Biochemist: What are we starting from?

Structural biologist: A nanobody against a RelE/StbE family mRNA interferase toxin, from a type II toxin-antitoxin system of Lactobacillaceae. Every structure and binding effect here is a model's plausible guess, not a measurement.

Biochemist: I have the sequences, numbered sequentially along each chain rather than by an antibody scheme.

Target: MKVFKTKQFDKNFQKYVRSDGDKEKFIQALLILTDGRKLPKNEYHDHQLLHQRNGVRDFHLASDLVVVYYRIIEDRIEFLDVGPHSKVFKKFRKF

Starting nanobody: QVQLVESGGGLVQAGGSLRLACIASGRTFSRLGMAWFRQAPGKEREFVAAINWNGGSTYYGESVKGRFTISRDNAKNTVYLQMNRLKPEDTAVYFCAAGAANGENVSDEEGYFFWGQGTQVTVSS

Structure prediction before any mutation:
């Protein structure tokens, strides 16, 4: 499985994913997703974005720290953005 | 304490050898793919070698194939780069990186999410 990330993700990952706990939670999510498994809902609240039809999903590292990604099963995962809800969902607004 | 720290760099004469180490801190690094990249002054960062999480697969850039060996010791949370028959062209800052590189796009920086600060290797002629 190929793993990609956008320049926007790289920038915001450095800016917002700063605590050791958030980094370890992201590593755990990365390993689960690249192994083809579903994220535990109790830990990550993983879900498809409302009104999105292109397979874009998000999960939470903390109460106000969200990762947006998409996955093509058995092909690739691409991390699109990370940051506070308001900042991330402004970009992906479909509500 | 989620970080990568390189060591073992230095000055060596052409034809010599060096062994770099990258010590990972953090509970889940033993499950990540690891790689070495290098950057010479004025050049873009170049892929050197990668190893999957359990050491079962290794990958090398063409310029180092047959001379460099990547390995890992997950009990010590450490990745090594054995560099033999060093050339002046190998002079660079060597960076350790961690990510989910599982056999595809392992040479691409996009697959690596955590980076060390680098260690200088200088090969004199």
């Amino acid at each position: 499985m190929k793993v990609f990330k956008t320049k926007q993700f790289d920038k915001n990952f450095q800016k917002y994913v700063r605590s050791d706990g958030d980094k370890e939670k992201f590593i755990q999510a990365l390993l689960i997703l690249t192994d083809g498994r579903k994220l535990p809902k109790n830990e990550y609240h993983d879900h498809q974005l409302l009104h999105q039809r292109n397979g874009v999903r998000d999960f939470h590292l903390a109460s106000d720290l969200v990762v947006v990604y998409y996955r093509i099963i058995e092909d690739r995962i691409e991390f699109l953005d990370v940051g506070p809800h308001s900042k991330v969902f402004k970009k992906f607004r479909k509500f | 304490q989620v970080q990568l720290v390189e060591s073992g760099g230095g000055l060596v004469q052409a034809g010599g050898s060096l062994r770099l180490a990258c010590i990972a801190s953090g509970r889940t690094f033993s499950r990540l793919g690891m790689a070495w990249f290098r950057q010479a002054p004025g050049k873009e960062r170049e892929f050197v070698a990668a190893i999957n999480w359990n050491g079962g697969s290794t990958y090398y850039g063409e310029s180092v194939k047959g001379r460099f060996t990547i390995s890992r010791d997950n009990a010590k949370n450490t990745v090594y780069l054995q560099m033999n028959r060093l050339k002046p062209e190998d002079t660079a800052v060597y960076f350790c990186a961690a990510g989910a590189a599982n056999g595809e796009n392992v040479s691409d920086e996009e697959g690596y999410f955590f980076w060390g600060q680098g260690t200088q290797v200088t090969v004199s002629s």

How does it sit?

Structural biologist: In CDR3, F113 lies among the target's V3, K5, F9, F26, L30 and F79, while F114 meets F13, K23 and I27. From CDR1, T28, R31 and L32 cover the target's helical I27 and L31. The framework's Q1 and V2 hydrogen-bond through backbone to target D20. Each candidate is compared with its parent, the best design so far.

Biochemist: What do A100W, E104Q and F113W do in CDR3?

Structural biologist: Predicted affinity decreases sharply, and the pose shifts. W100 expands from target L30 onto V3, F4, K5 and F79, which F113 largely used to cover, while W113 moves toward F13 and I27. Q104 loses target K2. Two bulky indoles may crowd one hydrophobic patch.

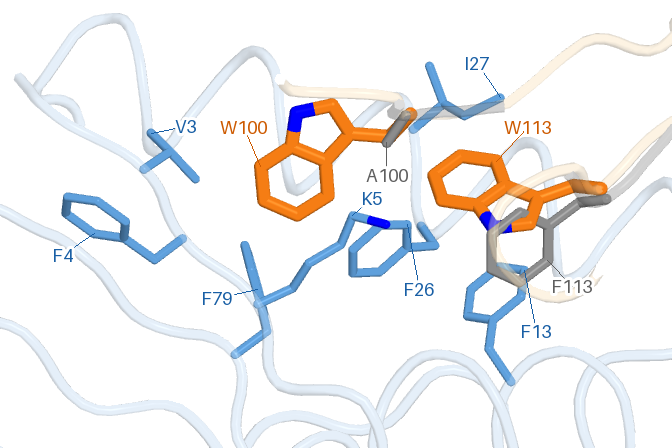
F113W and A100W near target V3, F13 and F79, with the old binder laid onto the new pose, old side chains gray, new ones orange and target residues blue. Here and below, any dashes link polar atoms that lie close in one sampled model; the discussion ignores those that don't recur across predictions.

Biochemist: And F113M with F114Y?

Structural biologist: A large decrease in predicted affinity, with no reliable placement of the binder. Flexible methionine may fill the hydrophobic patch less well than a flat ring, and tyrosine brings a hydroxyl toward target F13 and I27.

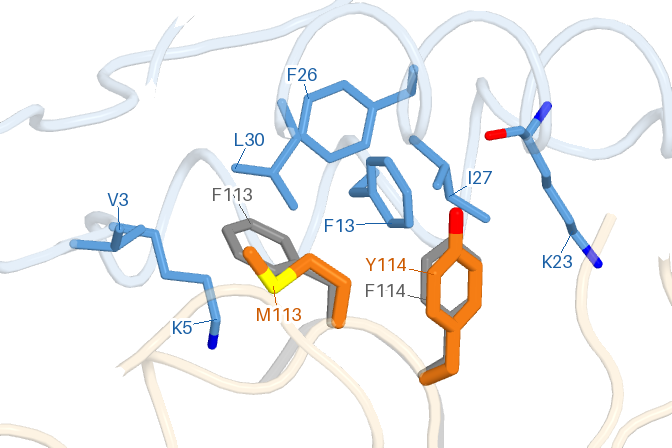
F113M and F114Y overlaid on the parent's pose near target F13, F26 and L30.

Biochemist: What about L32I, Y112F and F114Y?

Structural biologist: Conservative as they are, predicted affinity decreases steeply, and the pose becomes uncertain. L32 covers target I27 and L31 in the parent, whereas CDR3's Y112 only grazes K5. Altered branching at 32 or the hydroxyl at 114 could spoil a close fit.

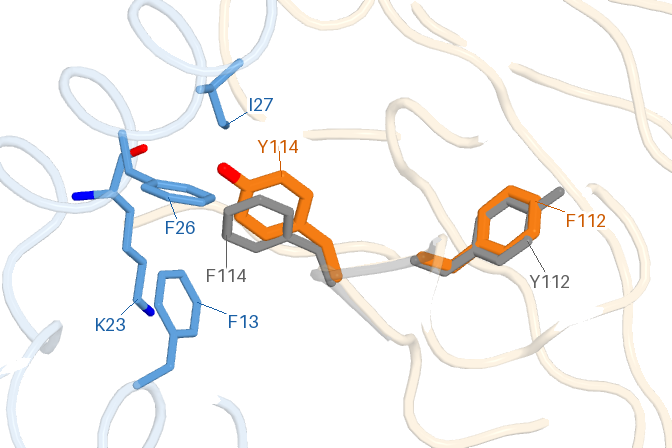
F114Y and Y112F overlaid on the parent's pose near target F13, K23 and I27.

Biochemist: E110V and F113I?

Structural biologist: Predicted affinity decreases greatly. No dependable pose remains to replace E110's contact with target F4 or F113's broad footprint. Both new side chains are hydrophobic, but short and branched, so they may lack the reach.

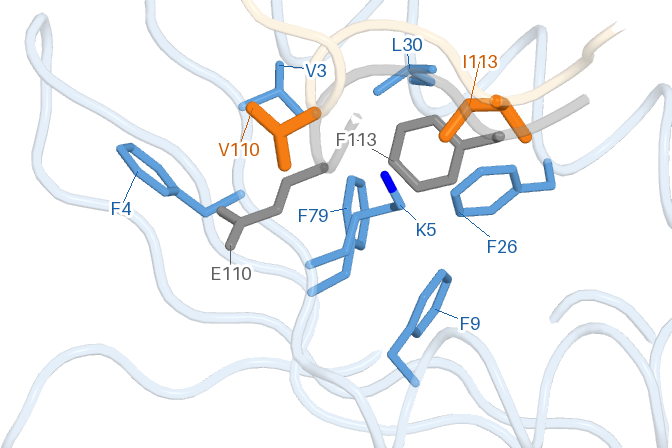
F113I and E110V near target F4, F9 and F26.

Biochemist: How do Y112Q and F113L fare?

Structural biologist: They bring a major decrease in predicted affinity, and the binder has no settled position. Y112 has little target contact to lose, so I suspect the missing ring beside target F9 and F26, though the edits aren't separated.

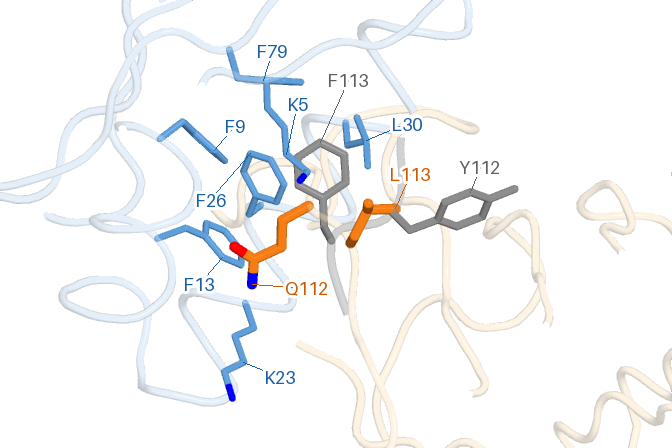
F113L and Y112Q overlaid on the parent's pose near target K5, F9 and F26.

Biochemist: Suppose we take R31T and F114M.

Structural biologist: Predicted affinity decreases heavily, leaving the docking unresolved. Threonine lacks the long stem that arginine lays against target L31, and methionine removes the ring from F13 and I27. Either could weaken the hold on those helices.

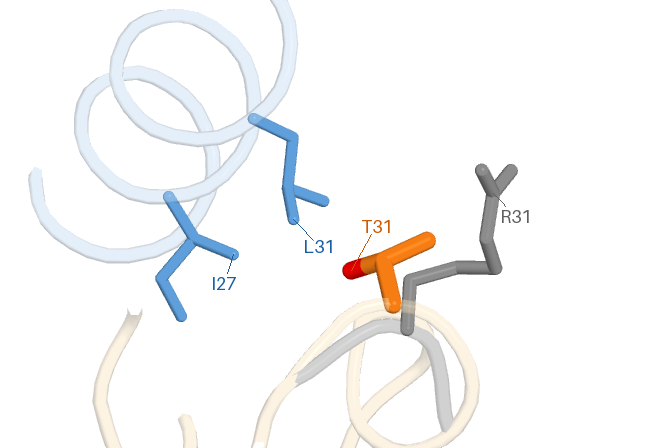
R31T overlaid on the parent's pose near target I27 and L31.

Biochemist: What happens with N102L and N105Y in CDR3?

Structural biologist: Predicted affinity decreases, though less drastically. Position 102 goes from no steady contact to brushing target M1. Y105 keeps target K2 but loses asparagine's hydrogen bond to the V3 backbone, and the binder's E104 leaves K2. The extra bulk seems to gain little here.

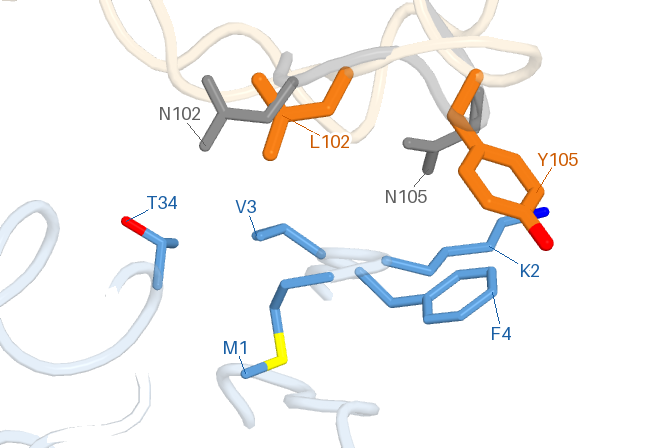
N105Y and N102L near target M1, K2 and V3.

Biochemist: F29L in CDR1, with G111L in CDR3?

Structural biologist: Predicted affinity increases, and this becomes the parent. L29 rests against target I27, where phenylalanine had no steady contact, and L111 firms up glycine's faint touch on V3. The added hydrophobic contact plausibly helps. N105's hydrogen bond to target V3 disappears, so it looks dispensable.

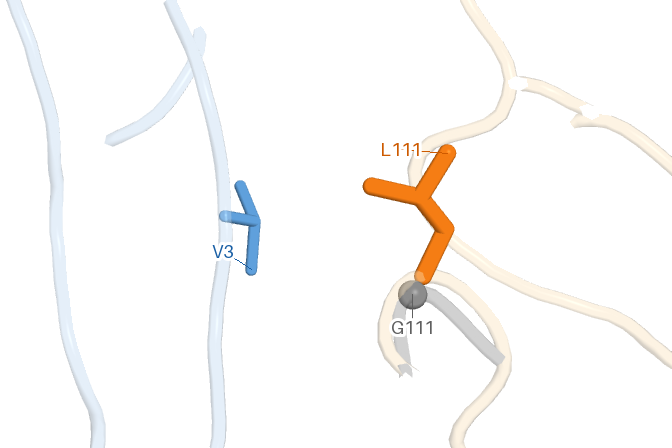
G111L beside target V3.

Biochemist: Then L29G and N105G?

Structural biologist: The decrease in predicted affinity is large, and no pose is trustworthy. Glycine removes the side chain against target I27, while N105 only skims K2 in the parent. Both glycines may also loosen their loops.

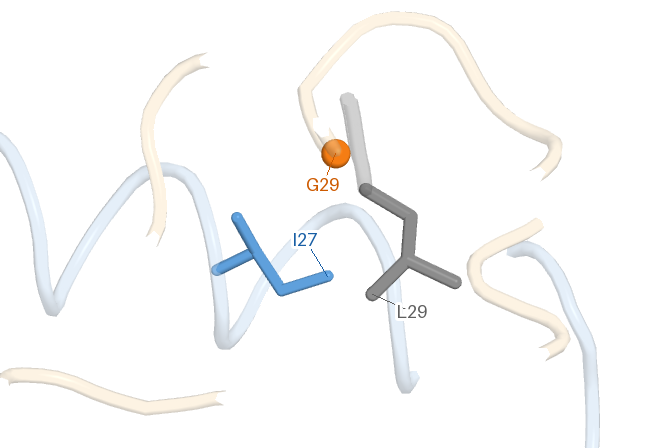
L29G beside target I27.

Biochemist: What of L29K, L32Y and E110I?

Structural biologist: Predicted affinity decreases sharply. In a shifted pose, K29 leaves target I27, and Y32 keeps I27 but loses L31. I110 holds target K5 without F4, and the binder's V2 slips from K23 and E24. Lysine and tyrosine may suit that nonpolar helix face poorly.

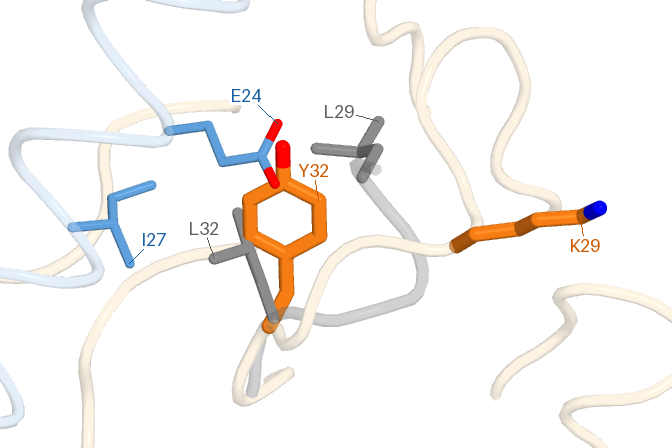
L32Y and L29K near target E24 and I27, with the old binder laid onto the new pose.

Biochemist: L111S together with Y112K?

Structural biologist: Here predicted affinity decreases greatly, and the binder docks differently. S111 trades target V3 for Q28 and P40, while K112 only brushes Q28 and E43. A positive charge at 112 might be unwelcome near target K5, but the contacts don't establish the cause.

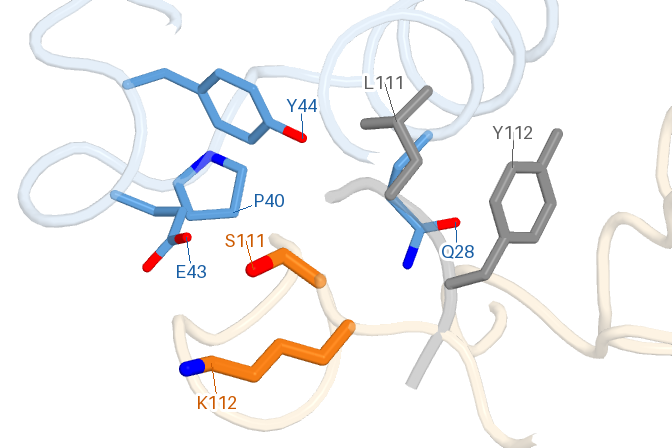
L111S and Y112K near target Q28, P40 and E43, with the old binder laid onto the new pose.

Biochemist: How about F113Q and F114M?

Structural biologist: A steep decrease in predicted affinity follows, without a credible pose. Both rings are gone, and glutamine would put a polar amide among target F9, F26 and L30, whose side chains cannot hydrogen-bond to it.

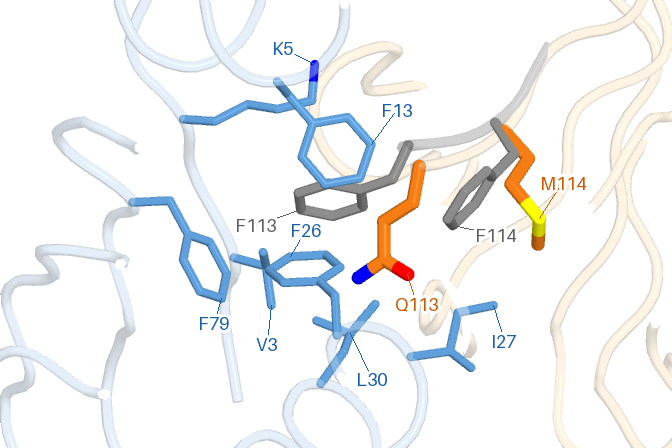
F113Q and F114M overlaid on the parent's pose near target F13, F26 and L30.

Biochemist: And F113L with F114N?

Structural biologist: Predicted affinity decreases by a wide margin, and the placement is unreliable. Leucine offers the hydrophobic patch less surface, while small, polar asparagine probably cannot replace a ring against target F13 and I27.

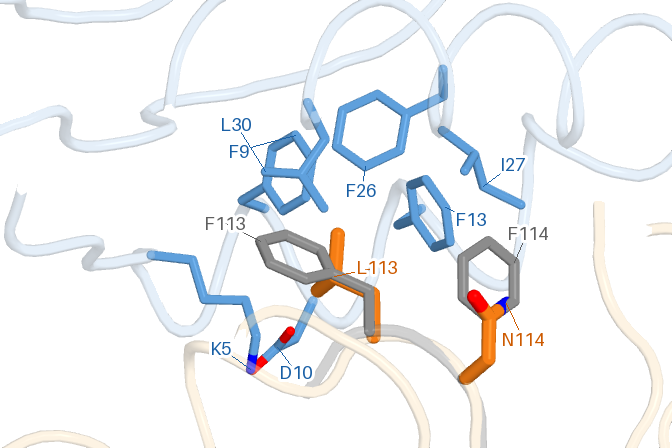
F113L and F114N overlaid on the parent's pose near target F9, F13 and I27.

Biochemist: What do R31S and Y112W give?

Structural biologist: A large decrease in predicted affinity, again with no clear docking. Serine shortens the side chain that meets target L31, and tryptophan adds bulk where tyrosine hardly reaches K5. These modest contacts don't readily explain so large a loss.

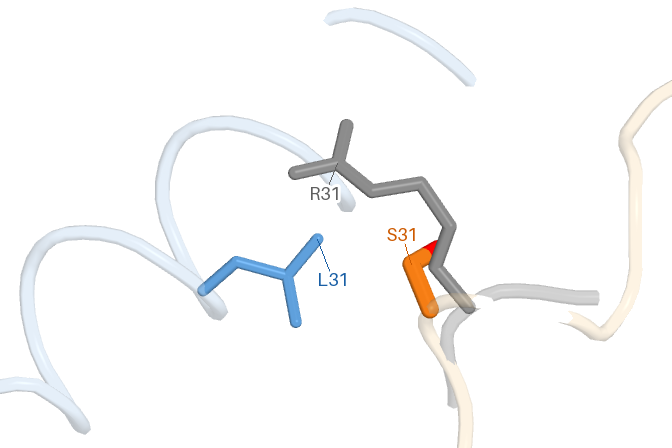
R31S overlaid on the parent's pose beside target L31.

Biochemist: L32Y with E110D?

Structural biologist: Predicted affinity decreases, and the pose shifts. Y32 swaps target L31 for E24 while keeping I27. D110 forms a salt bridge with target K5 but loses F4. The binder's R27 and R31 also pair with target E24, while V2 loses its snug fit against D20, K23 and E24. The new salt bridges apparently don't repay the lost packing.

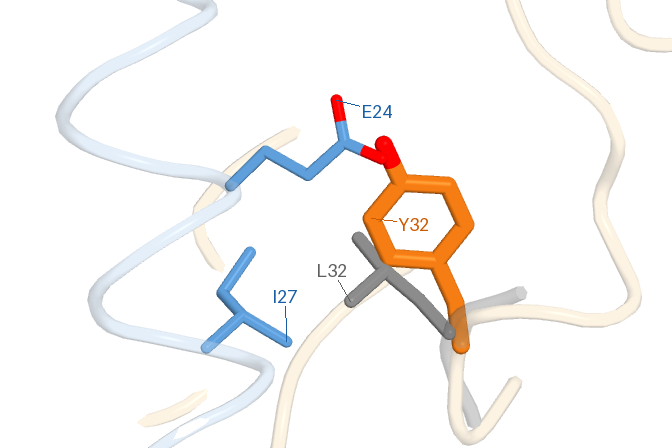
L32Y near target E24 and I27, with the old binder laid onto the new pose.

Biochemist: T28G, plus W53K in CDR2?

Structural biologist: Predicted affinity increases, so both are carried forward. W53 had no steady contact, but K53 forms a salt bridge with target D35 and hydrogen-bonds to T34 and the L31 backbone. Lysine's length and charge suit that acidic spot. G28 gives up threonine's hydrogen bonds to target E24 and only grazes I27 and L31, while L32 gains L30 and E110 loses F4. The lysine is a likely contributor, though it isn't isolated.

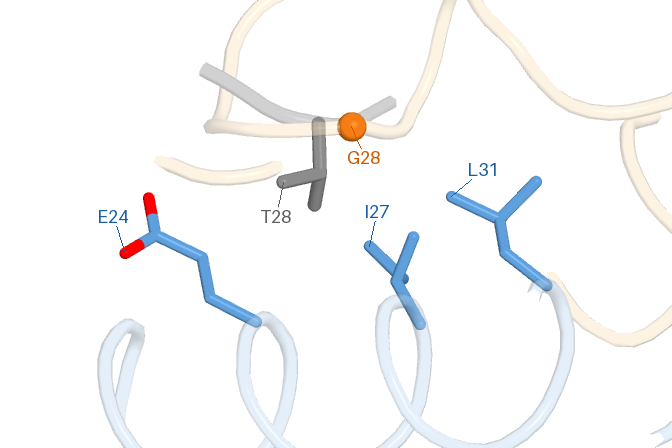
T28G near target E24, I27 and L31.

Biochemist: What about E110Q, L111G and Y112L?

Structural biologist: They give an increase in predicted affinity and become the parent. Where glutamate made only faint contact, Q110 lies against target F4 and hydrogen-bonds to the K5 backbone. L112 loses tyrosine's backbone hydrogen bond with target K5, but the binder's E109 gains one. Position 111 returns to glycine, giving up close contact with target V3. The loop may simply fit this strand better.

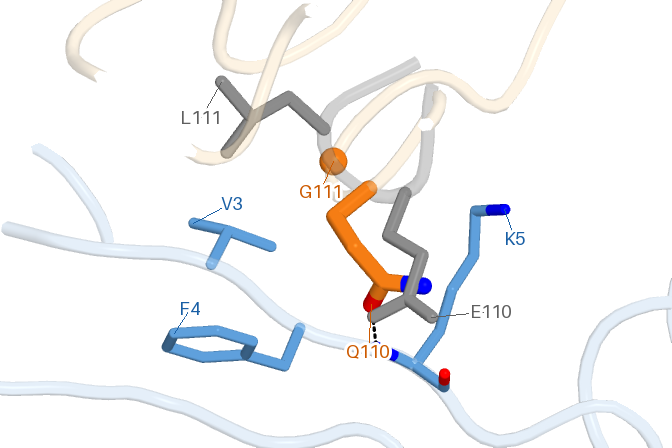
E110Q and L111G near target V3, F4 and K5.

Biochemist: And L32A with F113L?

Structural biologist: Predicted affinity decreases sharply, with a different pose. A32 loses target I27, L30 and L31, and L113 leaves the hydrophobic patch for E24, I27 and Q28. Shrinking both side chains probably removes too much anchoring surface.

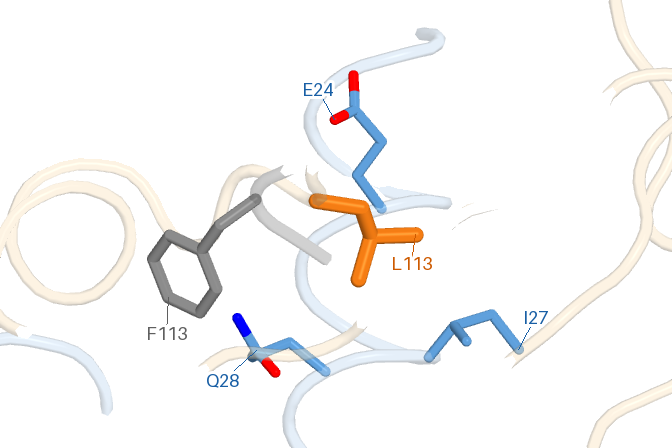
F113L near target E24, I27 and Q28, with the old binder laid onto the new pose.

Biochemist: Which design is best overall?

Structural biologist: The one carrying T28G, F29L, W53K, E110Q and Y112L, with glycine restored at 111. Its predicted affinity is far above the start's, and its interface is modelled with confidence.

Final nanobody: QVQLVESGGGLVQAGGSLRLACIASGRGLSRLGMAWFRQAPGKEREFVAAINKNGGSTYYGESVKGRFTISRDNAKNTVYLQMNRLKPEDTAVYFCAAGAANGENVSDEQGLFFWGQGTQVTVSS

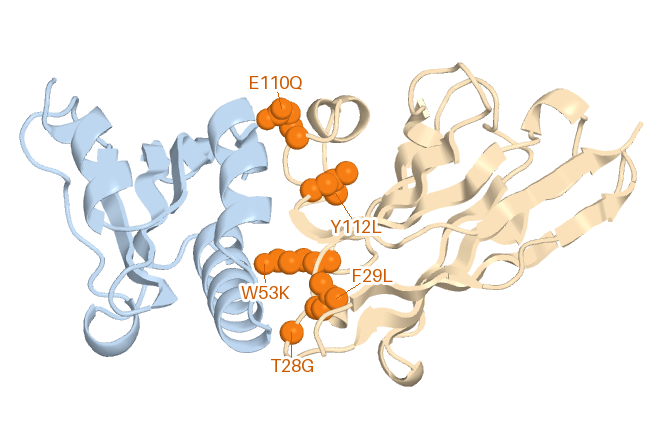
The final complex, with the target pale blue, the binder pale orange and side chains that differ from the start as orange spheres.

Biochemist: So what does this target want from a binder?

Structural biologist: The predictions favor an aromatic core: F113 among the target's V3, F9, F13, F26, L30 and F79, and F114 against F13, K23, F26 and I27. Every candidate replacing either has much lower predicted affinity, although neither is ever edited alone.

Around that core, they favor leucines at binder positions 29 and 32 and arginine's long stem at 31, covering target I27, L30 and L31. Polar partners suit the edges: lysine at 53 for target T34 and D35, and glutamine at 110 for F4 and the K5 backbone. The binder's V2 stays against target D20, K23 and E24.

They argue against resizing or adding polarity to the two phenylalanines, crowding them with tryptophan, stripping the CDR1 leucines, or accepting new salt bridges at the cost of the pose and its hydrophobic fit.